# Shaping a minibinder against RecU

A lone tryptophan sits alongside leucines, alanines and acidic side chains at this site on RecU, a Holliday junction resolvase from Clostridia. An 86-residue minibinder meets the site with its first two helices. Every structure and effect on binding here is a computer prediction, not a measurement.

Target sequence, possibly a single domain: MLSVYANRGCALEDLVEAVFEANPNSKVFRQNNRWVPLRSGKGGAFPSRGAPVDFVGCIEGVPVAIECKETSSPRLPLTESRFPEKEKVALVEFERAGGRSFIVAAFWRENALAVFKLETFLRALEHKKSVKYDDADAVISLDFALELPVRIAALTRKRRGRREKTKKRC

Starting binder: DERLEQAGRNLDKASRLLDKIAERLERSGSSSGVDGAHFNVAKSLLERAADLLKGISSEEFDPEYEKAYEYFKKVKKRYKELKKKE

Computed backbone of the complex, before any changes:
Amino acid sequence: MLSVYANRGCALEDLVEAVFEANPNSKVFRQNNRWVPLRSGKGGAFPSRGAPVDFVGCIEGVPVAIECKETSSPRLPLTESRFPEKEKVALVEFERAGGRSFIVAAFWRENALAVFKLETFLRALEHKKSVKYDDADAVISLDFALELPVRIAALTRKRRGRREKTKKRC
Amino acid sequence: DERLEQAGRNLDKASRLLDKIAERLERSGSSSGVDGAHFNVAKSLLERAADLLKGISSEEFDPEYEKAYEYFKKVKKRYKELKKKE
Repeated sequence: MLSVYANRGCALEDLVEAVFEANPNSKVFRQNNRWVPLRSGKGGAFPSRGAPVDFVGCIEGVPVAIECKETSSPRLPLTESRFPEKEKVALVEFERAGGRSFIVAAFWRENALAVFKLETFLRALEHKKSVKYDDADAVISLDFALELPVRIAALTRKRRGRREKTKKRC
Repeated sequence: DERLEQAGRNLDKASRLLDKIAERLERSGSSSGVDGAHFNVAKSLLERAADLLKGISSEEFDPEYEKAYEYFKKVKKRYKELKKKE
């Protein structure tokens, strides 16, 4: 069985799924991004349209949503085609509901796995045309990709990020 | 046994990563940095499966254990075969 199931663009998702399987303090579910056979009798398939986020689950008791991006370039372009509005809306709504949302980006040439908190990533979308791996909140060597769940867990404890100090009110 | 089930899931994921490496190697004829990451995680999953199975092997004999151990050997052999082609 060949062409119907061929999908060459999921290297990071496959990696992330395997990494979380190896971690006993986390469970994530890959949002079925499999091709859906065409019902009208054409021998093709199309990607599922109802899955705007790649993974949802729990890491150390915290609900998380994870979107995967990858690049063979030193920079990840922040274009509309790479970051559709519906993905951004889904990640924002997940945080509004009390969860934590992350973008995990593989920079294959840099051997780096970069973890962006949603707030860091949204700021980059507003102010930049691309990001490098060191713009992220955490960077993991791909040689140590198994550290990903622990590194995300650490970022959940810093949910609100750094704020300017506010003066106490009397 | 939860250890047997977890070992099986580790082996399933390792096997999937190895399948993806084989597909990319067949298409391109050479490995890439993506393959390196997949090899490293597959190796770690195999090592964790081995540790889980070792913890069980000191207990009463179980046909499901033997099945899992044979599966482990199959996936490990495949890892070694693909690693040689890298």

All changes are made in the binder. Each design is built on and compared with the reference, the best design so far.

## Design 1

What follows from Gln6→Asn, Ile21→Val, Arg27→Ala and Val34→Ile together? Gln6 hydrogen-bonds to the target's Glu21, Val34 rests on its Trp108, and the other two have no steady target contact.

Predicted affinity falls. Ile34 still meets Trp108, but the shorter Asn6 loses the hydrogen bonds. That may be the cost, though no change is tested alone.

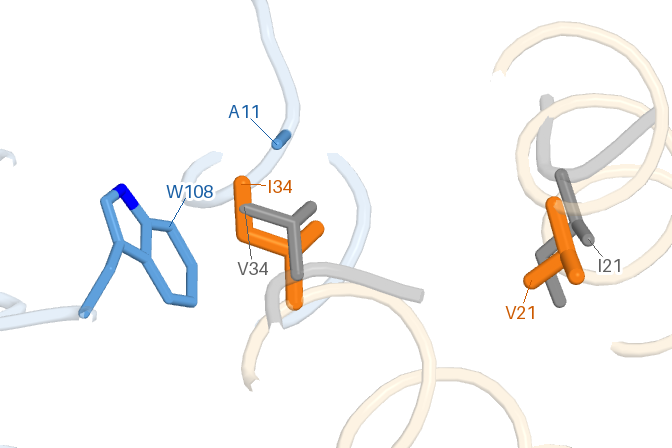
Val34→Ile and Ile21→Val with the target's Ala11 and Trp108, old side chains in gray, new ones in orange and target residues in blue. Here and below, any dashes link polar atoms that lie close in one sampled model; the description keeps to bonds found in a majority of the models.

## Design 2

Lys13, on helix 1, lies against the target's Glu17, Ala18 and Glu21, forming a salt bridge with Glu17. How does Lys13→Ala fare?

It brings a predicted gain and becomes the reference. Ala13 touches only Ala18. The binder's Gln6 shifts from the target's Glu21 to Ala22 and Pro24, Arg9 loses its salt bridge to Glu21, and Asp12 comes near that like charge. A small side chain may let the helices settle together better, outweighing the lost charge pairs.

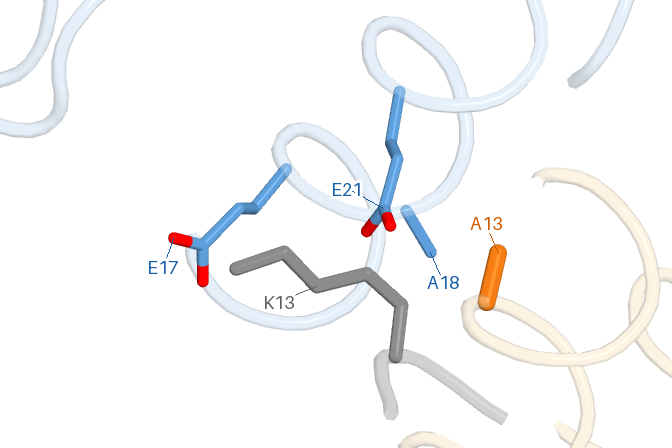
Lys13→Ala with the target's Glu17, Ala18 and Glu21.

## Design 3

What do Asp12→Leu, Lys20→Ser, Asn40→Leu and Val41→Asp do? Asp12 is near the target's Glu21, Lys20 touches its Asp14, Asn40 hydrogen-bonds to its Asp143, and Val41 sits against its Leu15 and Leu146.

The predicted loss is large, and no reliable binding arrangement emerges. Burying a carboxylate between leucines is a plausible cause, though Leu40 also gives up a side chain that can hydrogen-bond.

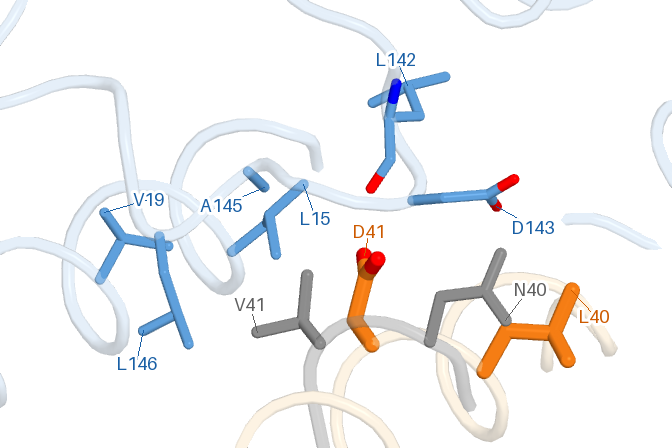
Val41→Asp and Asn40→Leu with the target's Leu15, Val19, Leu142, Asp143, Ala145 and Leu146.

## Design 4

Leu17 nestles against the target's Leu15 and Ala18, and Ala37 against its Leu142, while Arg27 and Gly33 make no lasting target contact. What comes of Leu17→Trp, Arg27→Met, Gly33→Leu and Ala37→Ile?

Predicted affinity falls sharply, and the binder cannot be placed with confidence. Extra bulk at 17 or 37 may hold the surfaces apart, but the effects cannot be separated.

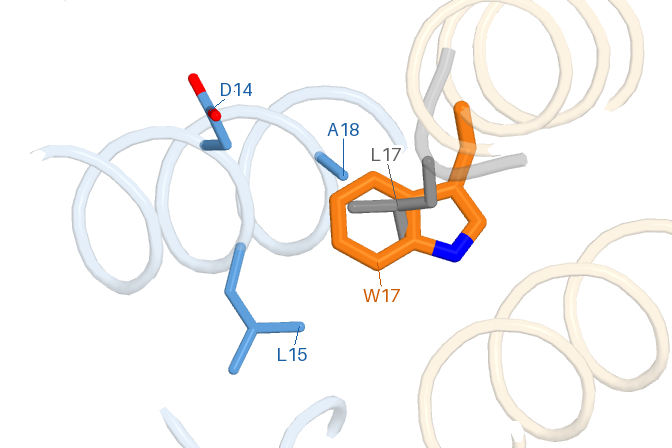
Leu17→Trp, laid onto the earlier design's pose, with the target's Asp14, Leu15 and Ala18.

## Design 5

Arg9, on helix 1, only grazes the target's Glu21. Does Arg9→Tyr matter?

It is predicted to be harmless but no improvement, so the reference stands. Tyr9 also just brushes Glu21, and the binder's Gln6 loses touch with the target's Pro24. With its salt bridge already gone, the arginine probably had little to lose.

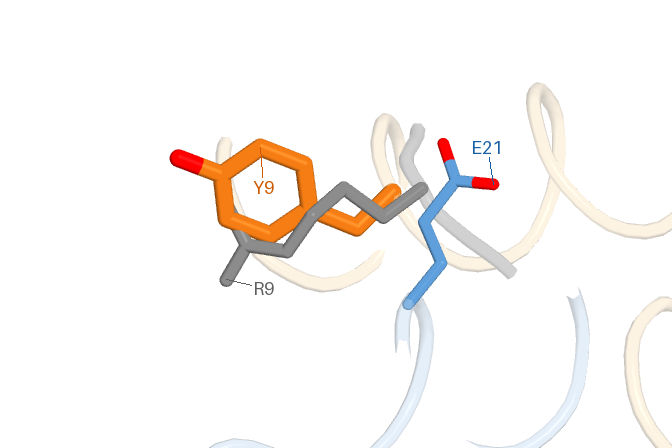
Arg9→Tyr with the target's Glu21.

## Design 6

What happens when Arg48→Glu reverses the charge of a helix 2 residue lying on the target's Leu146?

Predicted affinity holds about level, and Arg48 stays. Glu48 touches Leu146 only lightly. Positive charge seems unnecessary here, as suits a contact with a nonpolar side chain.

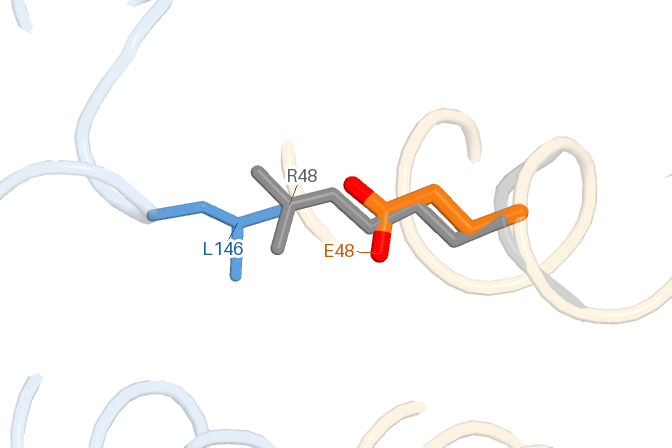
Arg48→Glu with the target's Leu146.

## Design 7

How do Leu17→Met, Arg24→Trp, Arg27→His and Ala37→Gln fare together? Leu17 contacts the target's Leu15 and Ala18, Arg24 skims its Ala11, Ala37 meets its Leu142, and Arg27 has no steady partner there.

They are predicted to be very harmful, and the binder sits differently. Met17 now meets the target's Asp14 and Leu15, Trp24 its Tyr5 and Ala6, and Gln37 its Trp108, while His27 grazes its Leu2. These contacts apparently fail to replace the original fit, though no single change can be blamed.

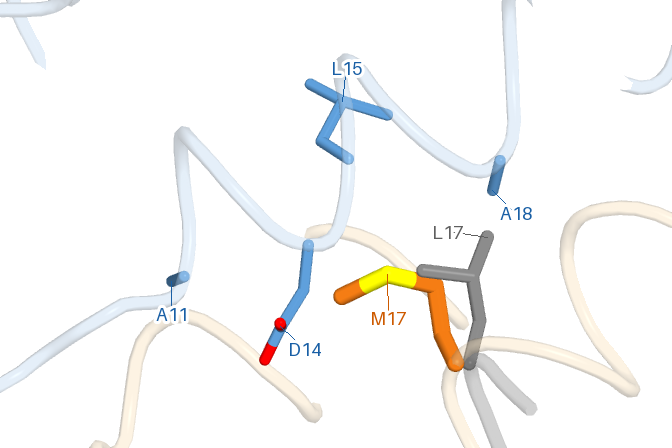
Leu17→Met with the target's Ala11, Asp14, Leu15 and Ala18.

## Design 8

Leu45, on helix 2, leans on the target's Leu146. What is the effect of Leu45→Asp?

This change alone produces a large predicted loss, leaving no dependable model of the complex. Aspartate probably both removes a hydrophobic contact and puts a charge where it is poorly hydrated.

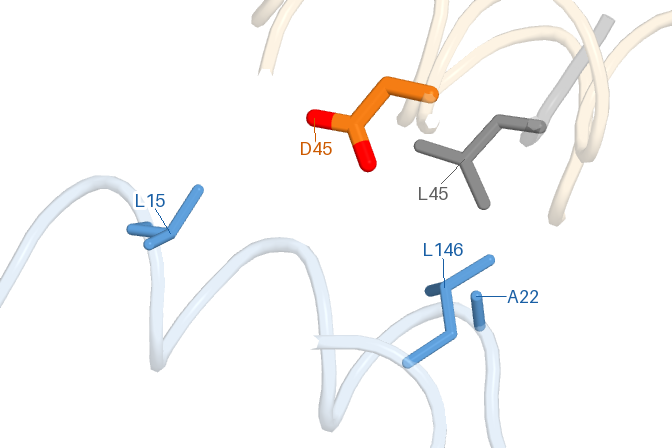
Leu45→Asp, laid onto the earlier design's pose, with the target's Leu15, Ala22 and Leu146.

## Design 9

What does Leu17→Tyr do by itself, where the leucine meets the target's Leu15 and Ala18?

Predicted affinity falls steeply, and the binder's placement becomes uncertain. A rigid ring probably cannot fit against the target helix here, which would also account for the tryptophan result. Flexible methionine appeared only alongside other changes, so its own effect is unknown.

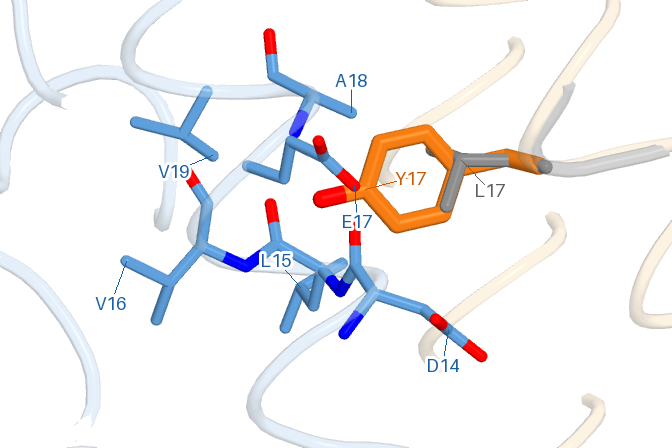
Leu17→Tyr, laid onto the earlier design's pose, with the target's Asp14, Leu15, Val16, Glu17, Ala18 and Val19.

## Design 10

Arg48 still rests on the target's Leu146. What about Arg48→Asn?

The result is a predicted loss. Asn48 scarcely reaches Leu146, and the binder's Val34 leaves the target's Ala11. Meanwhile Gln6 regains a hydrogen bond to the target's Glu21 backbone, and Asp12 moves away from that glutamate. Glu48 loosened the Leu146 contact without penalty, so contacts explain little. Asparagine's weaker preference for helices may matter.

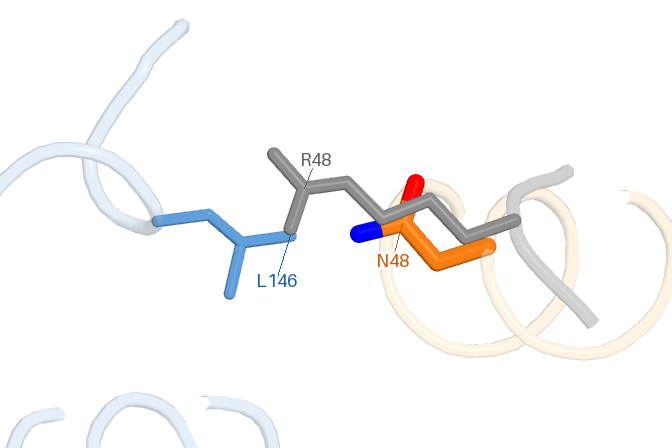
Arg48→Asn with the target's Leu146.

## Design 11

Gln6 contacts the target's Ala22 backbone and Pro24, Arg16 forms a salt bridge with its Glu21, Val41 touches its Leu15 and Leu146, and Leu45 shares Leu146. Where do Gln6→Asn, Arg16→Trp, Val41→Arg and Leu45→Met lead?

They lead to a severe predicted loss, with no trustworthy bound structure. Arginine, like aspartate earlier, would put a charge among leucines at 41, and Trp16 cannot form the salt bridge. Either could contribute.

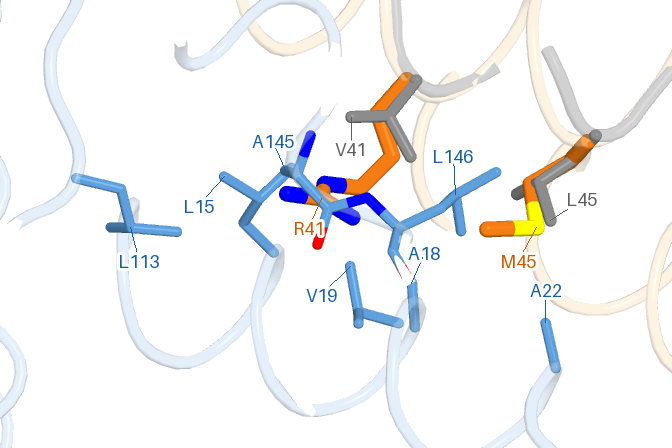
Val41→Arg and Leu45→Met, laid onto the earlier design's pose, with the target's Leu15, Ala18, Val19, Ala22, Leu113, Ala145 and Leu146.

## Design 12

Gly29 lies in the loop between helices 1 and 2, without steady target contact. Does Gly29→Asn make a difference?

It is predicted to be helpful, and this design takes over as the reference. Asn29 just brushes the target's Arg8, hardly enough to explain the gain. Asparagine tolerates many of glycine's turn conformations while being less flexible, so it may steady the loop.

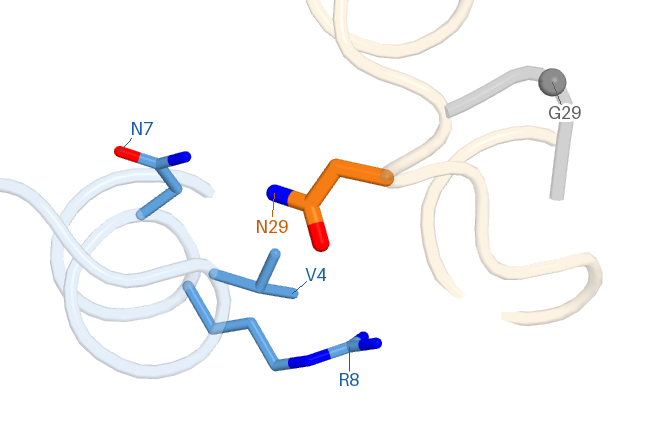
Gly29→Asn, with the old binder laid onto the new pose, beside the target's Val4, Asn7 and Arg8.

## Design 13

Ser44, on helix 2, touches the target's Leu146. What does Ser44→Arg bring?

Predicted affinity is essentially unchanged, and Ser44 is kept. Arg44 hydrogen-bonds to the target's Asp143 backbone and lies along Phe144 and Leu146. The cost of immobilizing a long side chain may cancel these added contacts.

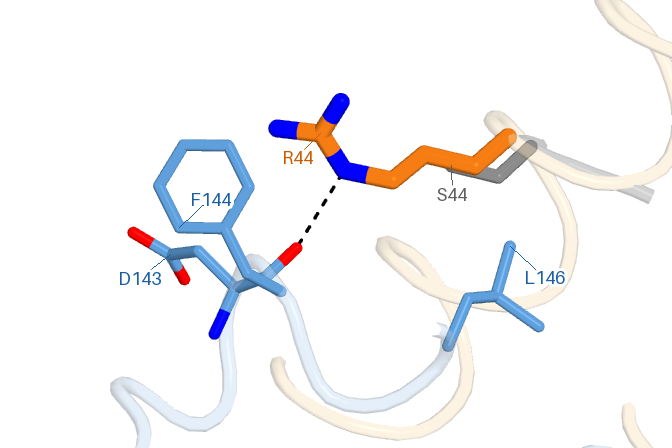
Ser44→Arg with the target's Asp143, Phe144 and Leu146.

## Design 14

What comes of Gln6→Asn, Val34→Ile, His38→Phe and Val41→Asn? Gln6 hydrogen-bonds to the target's backbone at Glu21 and Ala22, and Val34 touches its Trp108. His38 and Val41 both meet the target's Leu15, and His38 also lies on Ala11 and hydrogen-bonds to its backbone.

Predicted affinity rises, and all four changes enter the reference. Asn41 sits against the target's Leu15 and Ala145 and hydrogen-bonds to the backbone of Leu142, Ala145 and Leu146. Phe38 gives up the hydrogen bond but covers Ala11, Asp14 and Leu15. Ile34 spans Ala11 and Trp108, while Asn6 merely grazes Pro24.

A neutral amide may satisfy backbone groups at 41 without burying a charge. Asn6 and Ile34 also appeared in design 1's predicted loss, which hints that Phe38 or Asn41 drives the gain, but neither is isolated.

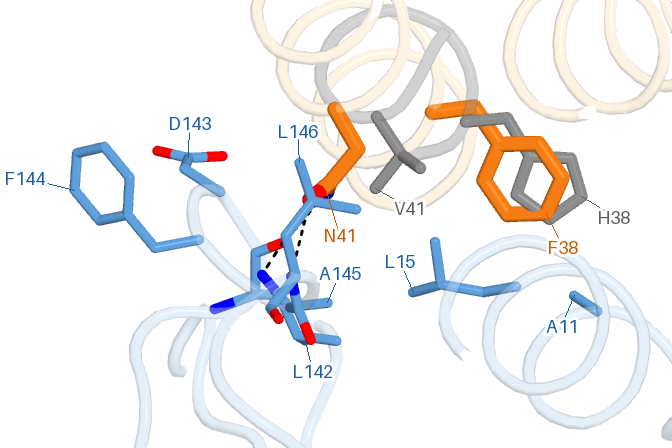
Val41→Asn and His38→Phe with the target's Ala11, Leu15, Leu142, Asp143, Phe144, Ala145 and Leu146.

## Design 15

Asn10 skims the target's Ala22, Ala13 meets its Ala18, Ile34 touches its Ala11 and Trp108, and Phe38 covers its Ala11, Asp14 and Leu15. How do Asn10→Leu, Ala13→Arg, Ile34→Val and Phe38→Tyr fare?

Together they are predicted to be very harmful, and no convincing complex results. Arg13 restores length where trimming was favored, and Tyr38 may force a hydroxyl into a snug space. Both explanations remain untested separately.

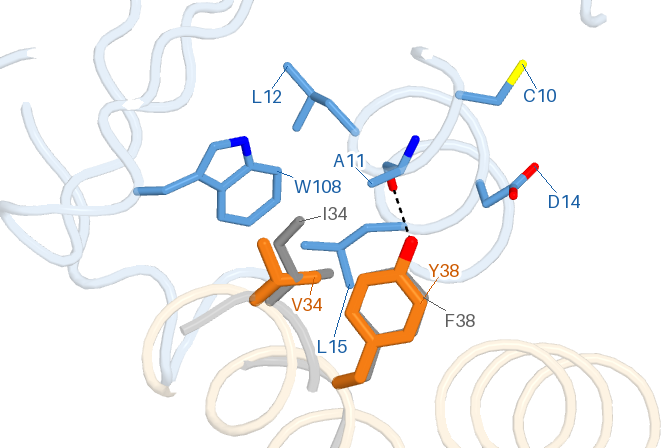
Phe38→Tyr and Ile34→Val with the target's Cys10, Ala11, Leu12, Asp14, Leu15 and Trp108.

## What the target wants

Design 14 is the best overall, with a confidently modelled interface and a large predicted gain over the start. It carries Gln6→Asn, Lys13→Ala, Gly29→Asn, Val34→Ile, His38→Phe and Val41→Asn.

Final binder: DERLENAGRNLDAASRLLDKIAERLERSNSSSGIDGAFFNNAKSLLERAADLLKGISSEEFDPEYEKAYEYFKKVKKRYKELKKKE

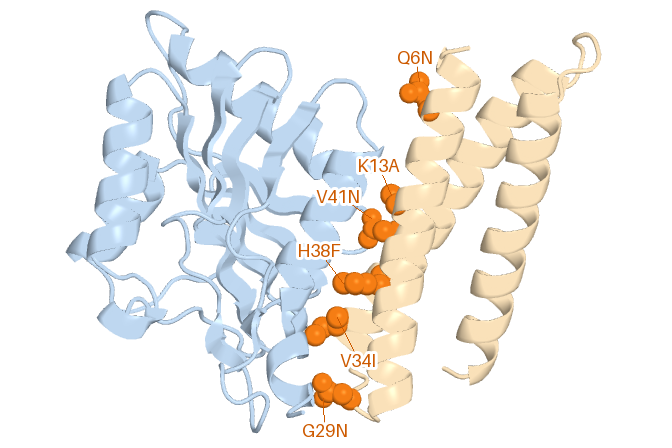
The final complex, with the target pale blue, the binder pale orange and side chains that differ from the start as orange spheres.

On helix 1, the predictions favor small Ala13 and aliphatic Leu17 against the target's Ala18 and Leu15, with Arg16 pairing with its Glu17 and Glu21. In the loop they favor Asn29.

On helix 2, they favor Leu45 on the target's Leu146. With evidence only from combined changes, they also favor hydrophobic Ile34 and Phe38 over the target's Trp108, Ala11 and Leu15, small Ala37 at its Leu142, and neutral amides at 40 and 41 for its Asp143 and nearby backbone.

Binder positions 9, 44 and 48 look more tolerant, although Asn48 is disfavored. The predictions argue against an aromatic ring at 17 and aspartate at 45 and, less conclusively, against long side chains at 13 and either charge at 41.